# Mutating a minibinder against a Pyrobaculum DUF2175 protein

The surface that the binder covers on its target, a DUF2175 domain-containing protein from Pyrobaculum, has two parts. One is a patch of strands and loops, with aromatic side chains bordered by lysines. The other is a helical face that mixes charged residues with small and polar ones. The binder is a helical miniprotein of 77 residues.

Target sequence: MRQLKKWKCAVCGEEVVEGQVFTFYAKGPVHWECLEKELSGMLYKDVDAAALLRLDHYLHEGIVLAKQLEYLAQNEKTKERIREIRKQLETLAAKLTNEITTSQP

Starting binder sequence: SDEEAIRRARQILALVEAGDDEGARRQAGEVIAAYPNEQLSVFMFYLADSDNPEMMKQKAKLVIRRVEIEALRRRQQ

The predicted pose of the binder on its target:
């Protein structure tokens, strides 16, 4: 599929497009900034949760970069290596997002 | 329907855990075709196009958790 996918942010209702830094949590897709706003009460009280969410942000930025580099790479072995790294980032990011967002009361 | 969302998500999770990635993608595609305007289909569109089974597993768990949270909220009212 060559066109960018679009979603509706679960917090603000505005467009989320493939290629932006965003994630999925129990309420659906969400802009990174909107997720931080949603969780702000928890983040002030829990330094460890804030640290994990910051790490999760970098994982998601890495996914966006890895997807771009995977597309642009000309060498097939390089594409394959980047794809493997992207998949590892996606797995870690999905697990970490679920842990942060489903443990909140 | 909440029961249908849970059933579909659990089916997809079971297929991924069994190593049947193609079956999981097929099931996600069926949900998209049946409910193209539902929020559930947003999750399924991502799964149907995924080449990453471990991420598919996490997203299926997320759908199940979403429905459980909403059902709990209804019971508290």
């Amino acid at each position: 599929m060559r066109q960018l996918k679009k979603w509706k942010c679960a917090v603000c209702g505005e467009e989320v497009v493939e290629g932006q830094v965003f994630t999925f949590y129990a309420k659906g897709p969400v802009h990174w900034e909107c997720l931080e706003k949603e969780l702000s009460g928890m983040l002030y009280k829990d330094v460890d949760a804030a640290a994990l969410l910051r790490l999760d942000h970098y994982l998601h930025e890495g996914i966006v970069l890895a997807k771009q580099l995977e597309y642009l790479a000309q060498n097939e072995k390089t594409k394959e290596r980047i794809r493997e790294i992207r998949k590892q980032l996606e797995t870690l990011a999905a697990k970490l997002t679920n842990e942060i967002t489903t443990s909140q009361p | 329907s909440d029961e249908e969302a849970i059933r579909r998500a659990r089916q997809i999770l079971a297929l991924v855990e069994a190593g049947d990635d193609e079956g999981a993608r097929r099931q996600a595609g069926e949900v998209i075709a049946a409910y193209p305007n539902e929020q559930l289909s947003v999750f399924m569109f991502y799964l149907a196009d995924s080449d990453n089974p471990e991420m598919m597993k996490q997203k299926a768990k997320l759908v199940i958790r979403r429905v459980e949270i909403e059902a709990l909220r209804r019971r508290q009212q």

Every structure and effect described here comes from a computed prediction of how the two proteins fit together, not from measurement.

Round 1. M55E, in the binder's fourth helix, reduces predicted binding relative to the starting design. A flexible hydrophobic side chain gives way to a negatively charged one. Neither version is placed reliably on the target, so no contact can explain the difference, and Met55 stays.

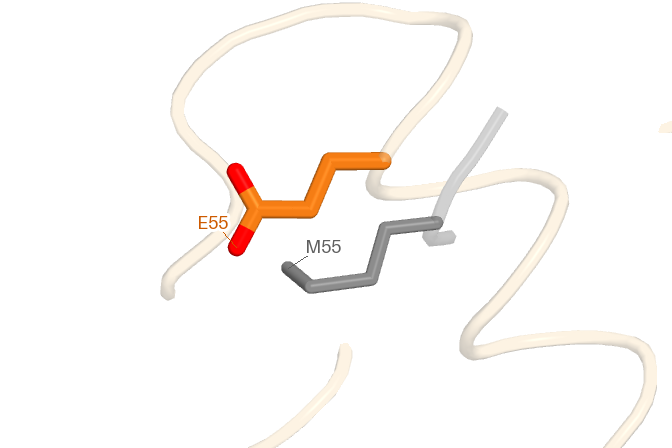
M55E, with the old binder laid onto the new pose and no target residue near enough to draw; close-ups show the old side chain in gray, the new one in orange and any target residues in blue. Here and below, any dashes link polar atoms that lie close in one sampled model; only those that persist from model to model count as bonds in the text.

Round 2. L62F, further along the same helix, comes out behind the starting design. Phenylalanine keeps the position hydrophobic but is larger and more rigid than leucine. Bulk may be the problem, although without a dependable model of either complex this is only a guess. Leu62 is kept.

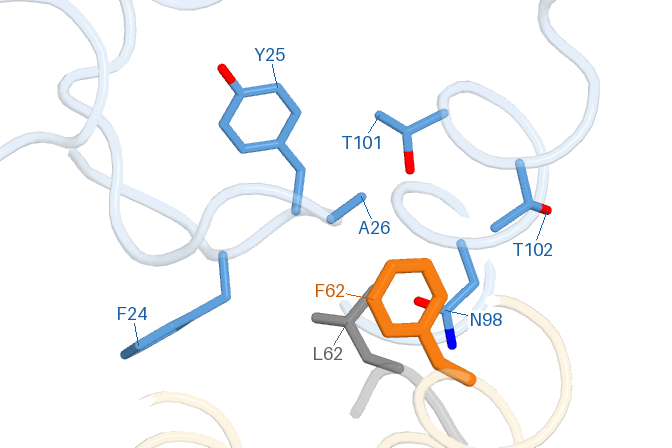
L62F, with target residues Phe24, Tyr25, Ala26 and Asn98 among those drawn.

Round 3. With N52E, in the binder loop between the third and fourth helices, predicted affinity falls. The mutation lengthens the side chain and replaces a neutral amide with a carboxylate. The binder's position is uncertain before and after, leaving the cause open, and the starting design stands.

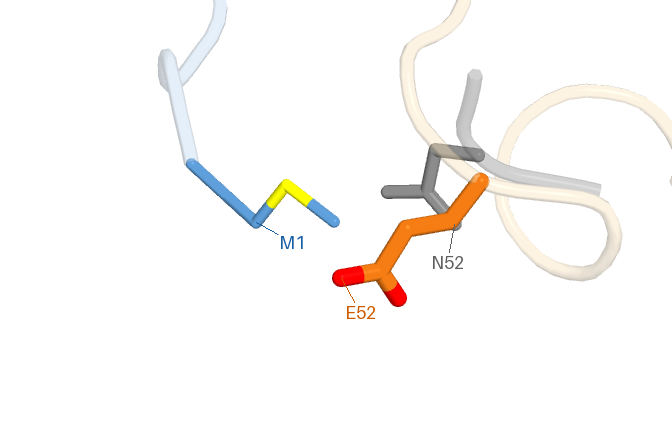
N52E and target Met1, with the old binder laid onto the new pose.

Round 4. N52Y puts an aromatic ring at the same loop position, and predicted binding is reduced. Asparagine readily adopts turn conformations that are less favorable for most other residues, so the loop itself may prefer it. There is no trustworthy interface to check this against. Asn52 remains.

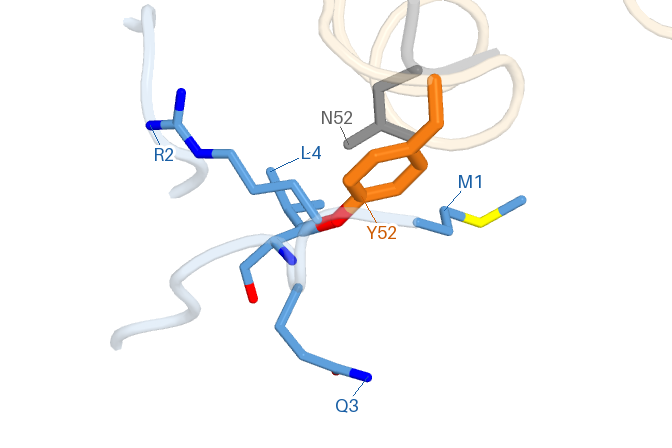
N52Y near target Met1, Arg2, Gln3 and Leu4, with the old binder overlaid on the new pose.

Round 5. Q58R, in the fourth helix, falls behind the starting design in the prediction. A long, positively charged side chain replaces a neutral one. Neither design settles into a clear binding mode, so contacts offer no explanation, and the mutation is dropped.

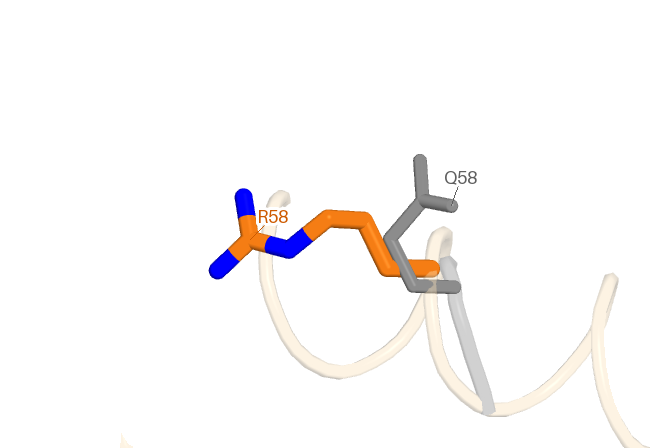
Q58R, with the old binder laid onto the new pose and no target residue within drawing distance.

Round 6. V42A and F45D, made together in the third helix, improve predicted binding. The binder now takes a well-defined position. Its Ala42 rests against target Trp7, Phe24 and Pro29, while Asp45 lies against target Lys5 and hydrogen-bonds to it through the binder backbone. A methyl group plausibly lets the helix approach the aromatic patch more closely than branched valine does, and an acid suits the neighborhood of a lysine. This round cannot divide the credit. Both mutations enter the best design so far.

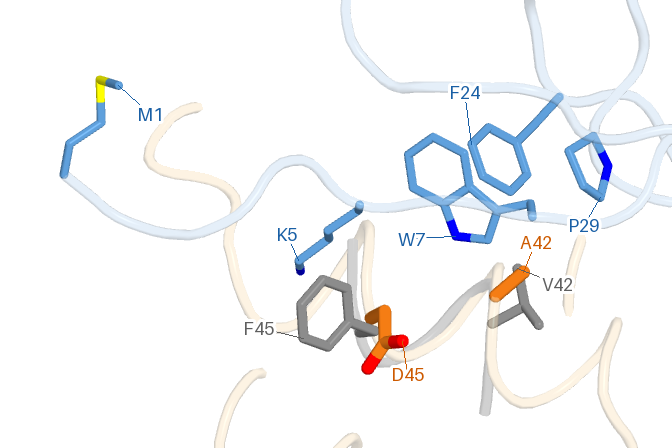
V42A and F45D, with target Met1, Lys5, Trp7, Phe24 and Pro29.

Round 7. D49E in the third helix is paired with Q58K in the fourth, and predicted affinity falls sharply. Beforehand, binder Asp49 forms salt bridges with target Arg2 and Lys5, close to the like charge of Glu18. Binder Gln58 touches target Ala94 and Lys95 and hydrogen-bonds to Asn98. The variant can no longer be placed with confidence. A longer acid may fit poorly among those charges, or the new lysine may be repelled by Lys95, but the effects are not separated. Neither mutation is kept.

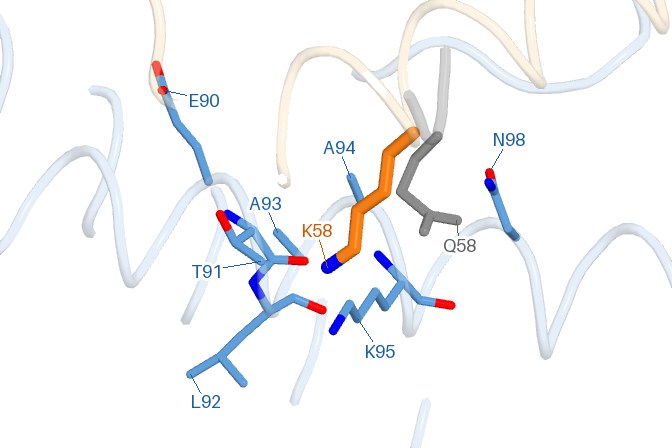
Q58K, with the variant laid onto the earlier design's pose, near target residues including Thr91, Ala94, Lys95 and Asn98.

Round 8. L62Q leaves predicted binding essentially unchanged. Binder Leu62 sits against target Phe24, Tyr25 and Asn98. Glutamine keeps the contacts with Tyr25 and Asn98, and exchanges the packing against Phe24 for a hydrogen bond to its backbone. The polar gain seems to balance the hydrophobic loss, suggesting a site that accepts either chemistry at about this size. The best design so far retains Leu62.

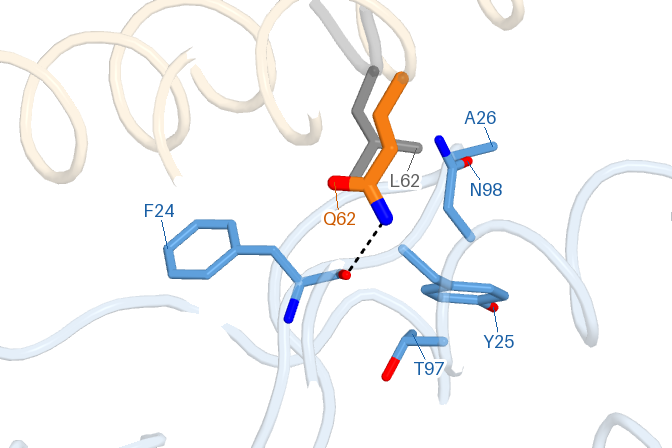
L62Q, with target Phe24, Tyr25, Ala26, Thr97 and Asn98.

Round 9. D51L, in the binder's connecting loop, comes out far behind. Asp51 forms salt bridges with target Arg86 and Lys87, and its backbone hydrogen-bonds to Lys87. Leucine has no charge to offer these residues, and the variant has no dependable placement. The attraction to this basic pair appears to outweigh any repulsion from nearby target Glu90. Asp51 stays.

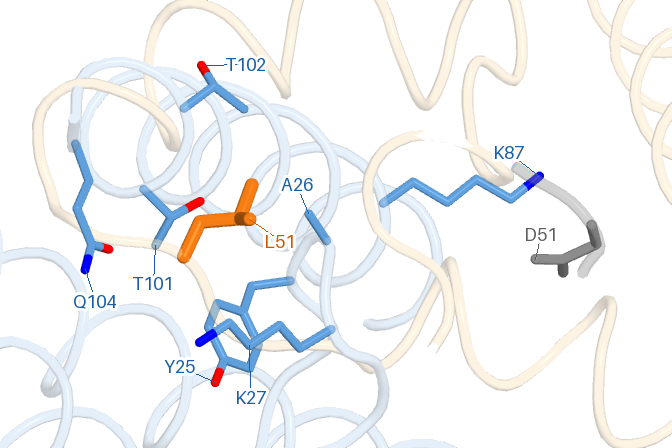
D51L, with the variant laid onto the earlier design's pose and target Tyr25, Ala26, Lys27 and Lys87 among the residues drawn.

Round 10. N52P greatly reduces predicted binding. In the best design so far, binder Asn52 lies against target Lys87 and hydrogen-bonds to its backbone, as well as to Glu90 and Thr91. Proline cannot donate a hydrogen bond and also restricts the loop's backbone. Either could explain why the complex becomes uncertain, and the mutation is discarded.

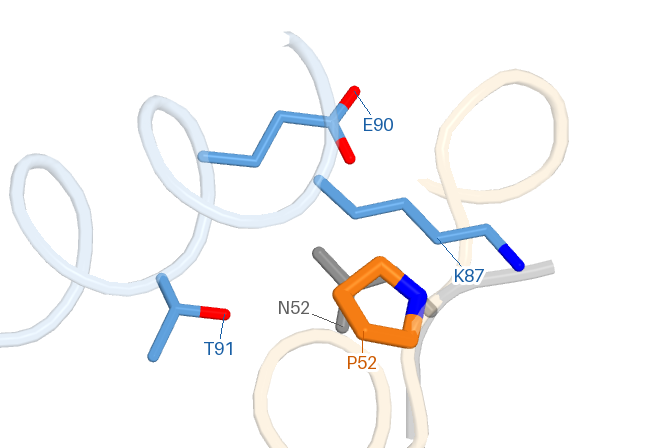
N52P beside target Lys87, Glu90 and Thr91, with the variant overlaid on the earlier design's pose.

Round 11. With N52D, predicted affinity drops steeply. Aspartate has almost the shape of asparagine, yet the binder again loses its defined position. The likely reason is that a carboxylate cannot donate hydrogen bonds to the target's Lys87 backbone or to Glu90, and it brings a negative charge up to that glutamate. Asn52 is kept, having also outperformed glutamate, tyrosine and proline.

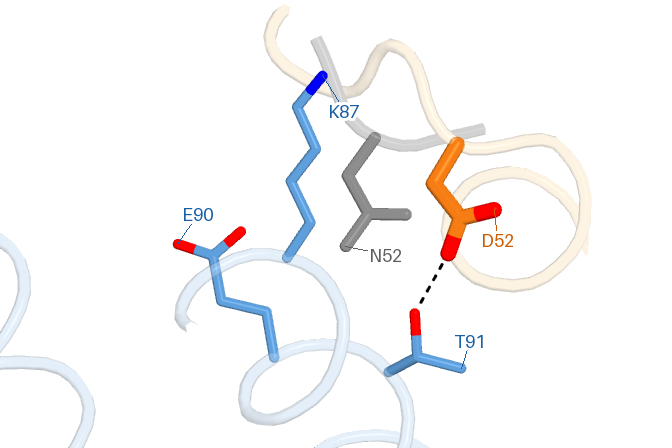
N52D, with target Lys87, Glu90 and Thr91.

Round 12. K59Q, in the fourth helix, greatly improves predicted binding. Binder Lys59 rests on target Phe24 and hydrogen-bonds to its backbone, whereas glutamine keeps only the packing. Elsewhere, binder Tyr46 gains contact with target Phe22, and binder Glu38 loses contact with target Lys8. These changes do not readily account for so large a gain. One possibility is that a neutral amide is easier to bury beside an aromatic ring than a charged amine. Gln59 is carried forward.

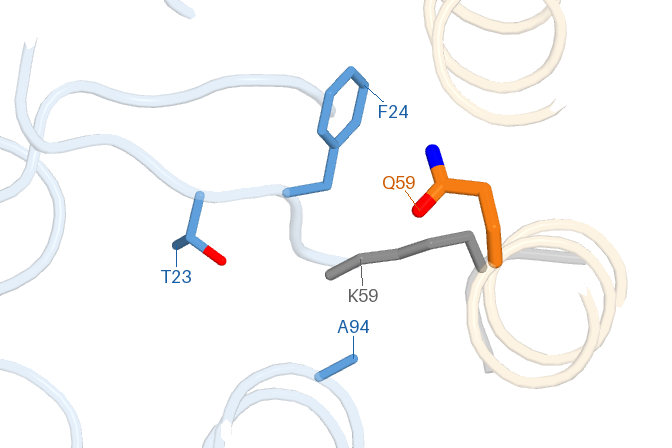
K59Q, with target Thr23, Phe24 and Ala94.

Round 13. Q59Y lands far behind the best design so far. Tyrosine still touches target Phe24, but binder Ala42 loses its contact with that ring. Binder Asp49 gains a salt bridge with target Lys5 and moves away from Glu18, which should help, so the contacts explain the result poorly. The larger side chain may disturb the fit around Phe24. Gln59 remains.

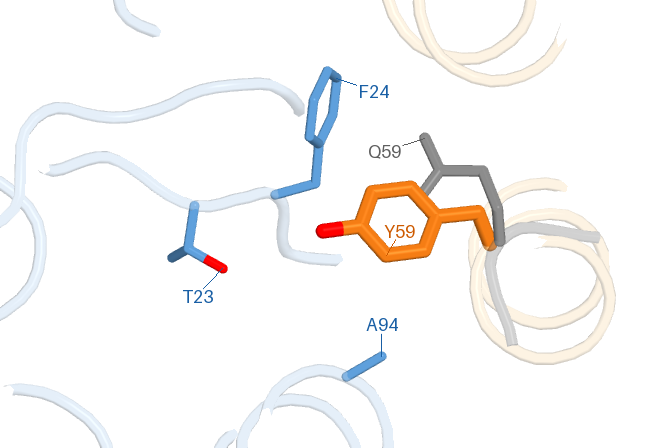
Q59Y, with target Thr23, Phe24 and Ala94.

Round 14. D45F restores the starting residue in the third helix, and predicted affinity falls. In the best design so far, Asp45 forms a salt bridge with target Lys5 and a hydrogen bond with Trp7. Phenylalanine lies against Lys5, Trp7 and Glu18 but can make neither bond. The binder shifts: its Gln39 reaches target Tyr25 and Gly28, its Phe43 trades Gly28 for Thr23, and its Ala42 and Tyr46 part from Phe24 and Trp7, respectively. Because Ala42 is present in both designs, this comparison shows that Asp45 contributes in its own right, and it stays.

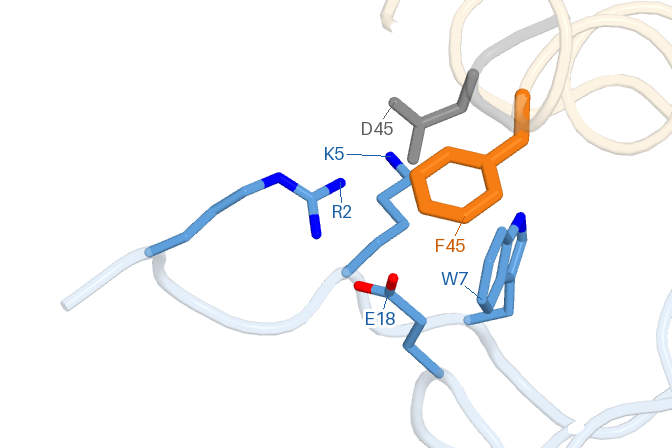
D45F among target Arg2, Lys5, Trp7 and Glu18, with the old binder laid onto the new pose.

Round 15. R66E reverses a charge in the fourth helix, and predicted binding is strongly reduced. Binder Arg66 hydrogen-bonds to the backbone of target Ala26 and Lys27. Glutamate instead touches Ala26 and bonds to target Ser103, while binder Tyr46 and Gln59 lose their contacts with target Phe22 and Phe24. Arginine probably secures this target loop by donating to its backbone carbonyls, which an acid cannot do. Arg66 is retained.

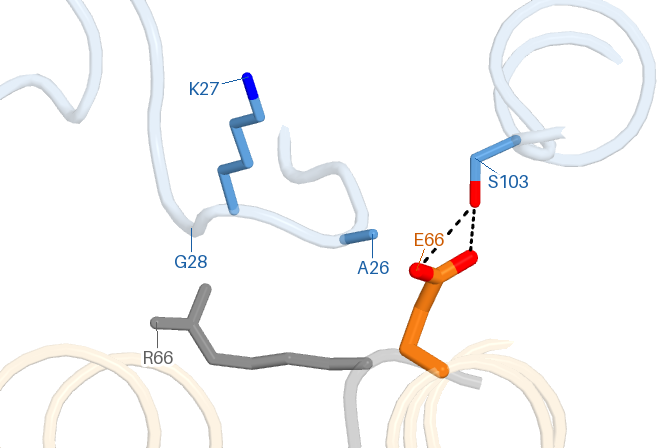
R66E, with target Ala26, Lys27, Gly28 and Ser103.

Round 16. E54R, near the start of the fourth helix, brings a large fall in predicted affinity. Both side chains lie against target Thr91, and the only contact lost is between binder Ala42 and target Phe24, which seems too little to explain the result. Longer-range electrostatics may matter, since target Lys87 and Lys95 lie along the same helix as Thr91 and would favor an acid. Glu54 stays.

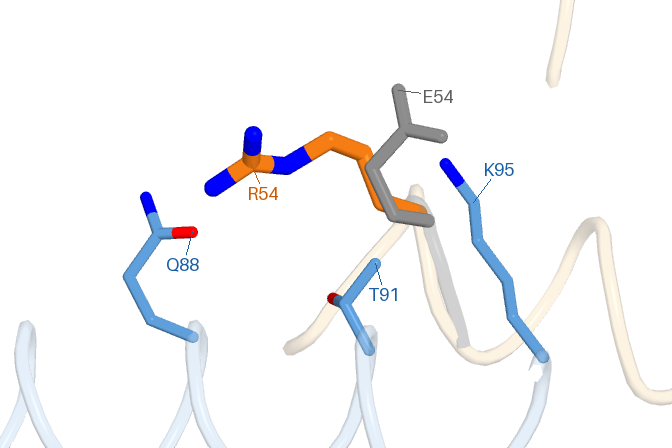
E54R, with target Gln88, Thr91 and Lys95.

Round 17. Q58H comes out ahead in the prediction. Binder Gln58 touches target Ala94 and Lys95 and hydrogen-bonds to Asn98, while histidine keeps only the Ala94 contact. Binder Met55 now also reaches Ala94, though binder Ala42 and Tyr46 lose touch with target Phe24 and Phe22. The compact ring may allow a snugger fit around the small alanine, but the contacts alone do not explain the gain. His58 joins the best design so far.

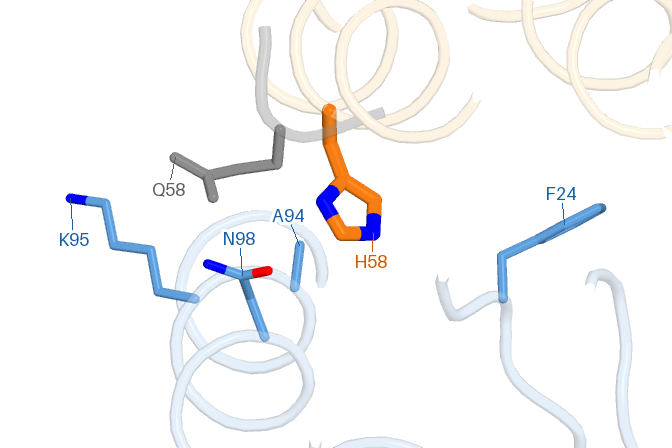
Q58H, with target Phe24, Ala94, Lys95 and Asn98.

Round 18. D45F, this time alongside His58, reduces predicted binding. As before, the salt bridge to target Lys5 and the hydrogen bond to Trp7 give way to packing against Lys5, Trp7 and Glu18, and the binder moves. Its fourth helix gains contacts with target Lys95, Thr97 and Asn98, but its Ala42 and Tyr46 leave Trp7 and its Phe43 leaves Gly28. The repeat supports the idea that Asp45 holds the third helix in register, and the aspartate is kept.

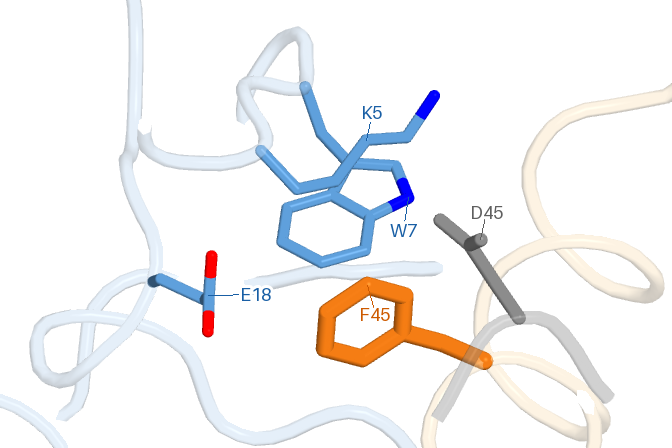
D45F near target Lys5, Trp7 and Glu18, with the old binder overlaid on the new pose.

Round 19. H58F and Q59M together put the variant far behind in the prediction. Binder His58 and Gln59 rest on target Ala94 and Phe24, respectively, and their replacement leaves no reliable arrangement of the complex. Although both target partners are nonpolar, more hydrophobic side chains do not help as a pair. Either mutation could be responsible, and neither is adopted.

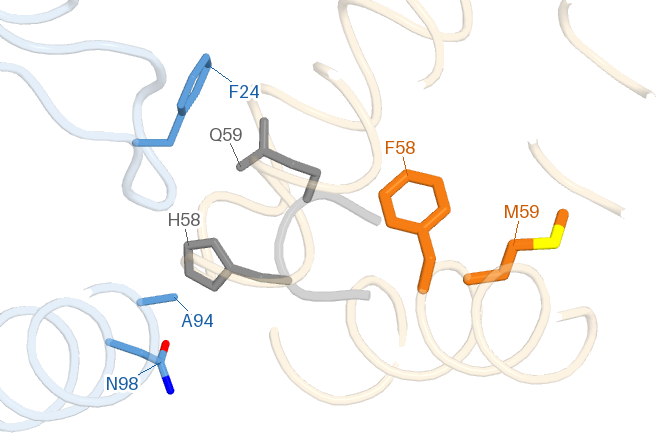
H58F and Q59M near target Phe24, Ala94 and Asn98, with the variant laid onto the earlier design's pose.

The best design overall is the one from round 17, carrying V42A, F45D, Q58H and K59Q. Its predicted binding is much improved over the start, and its interface is modelled with confidence.

Final binder sequence: SDEEAIRRARQILALVEAGDDEGARRQAGEVIAAYPNEQLSAFMDYLADSDNPEMMKHQAKLVIRRVEIEALRRRQQ

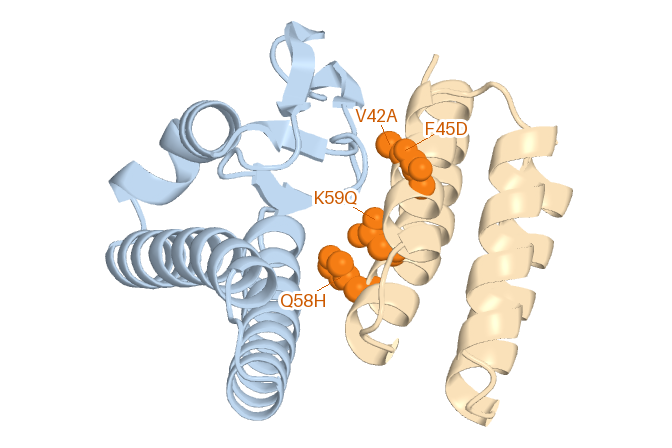
The whole final complex, with the target in pale blue, the binder in pale orange and the side chains that differ from the start as orange spheres.

On the target's strands and loops, the predictions favor a binder helix that combines close packing with acidic side chains. Small Ala42 fits against target Trp7 and Pro29, although its benefit is never tested alone, and binder Phe43 and Tyr46 cover the aromatic patch around Phe24. Binder Asp45 pairs with target Lys5 and Trp7, and Asp49 with Arg2 and Lys5. Phenylalanine at position 45 is a poorer substitute for those polar bonds.

Against the target's helical face, the predictions favor Asp51 in the binder loop, next to Arg86 and Lys87, followed by Asn52 as a compact, neutral hydrogen-bond donor. In the fourth helix, they prefer acidic Glu54 by target Thr91, with Met55 and His58 around Ala94. Further along, they favor neutral Gln59 on target Phe24, leucine or glutamine at position 62, and Arg66 reaching the backbone of target Lys27.

The changes to avoid, by these predictions, are a hydrophobic replacement for Asp51, loss of the amide at position 52, charge reversal at 54 or 66, and lysine or tyrosine at 59. The pairs D49E with Q58K and H58F with Q59M are also strongly disfavored, though the role of each mutation within them is unresolved.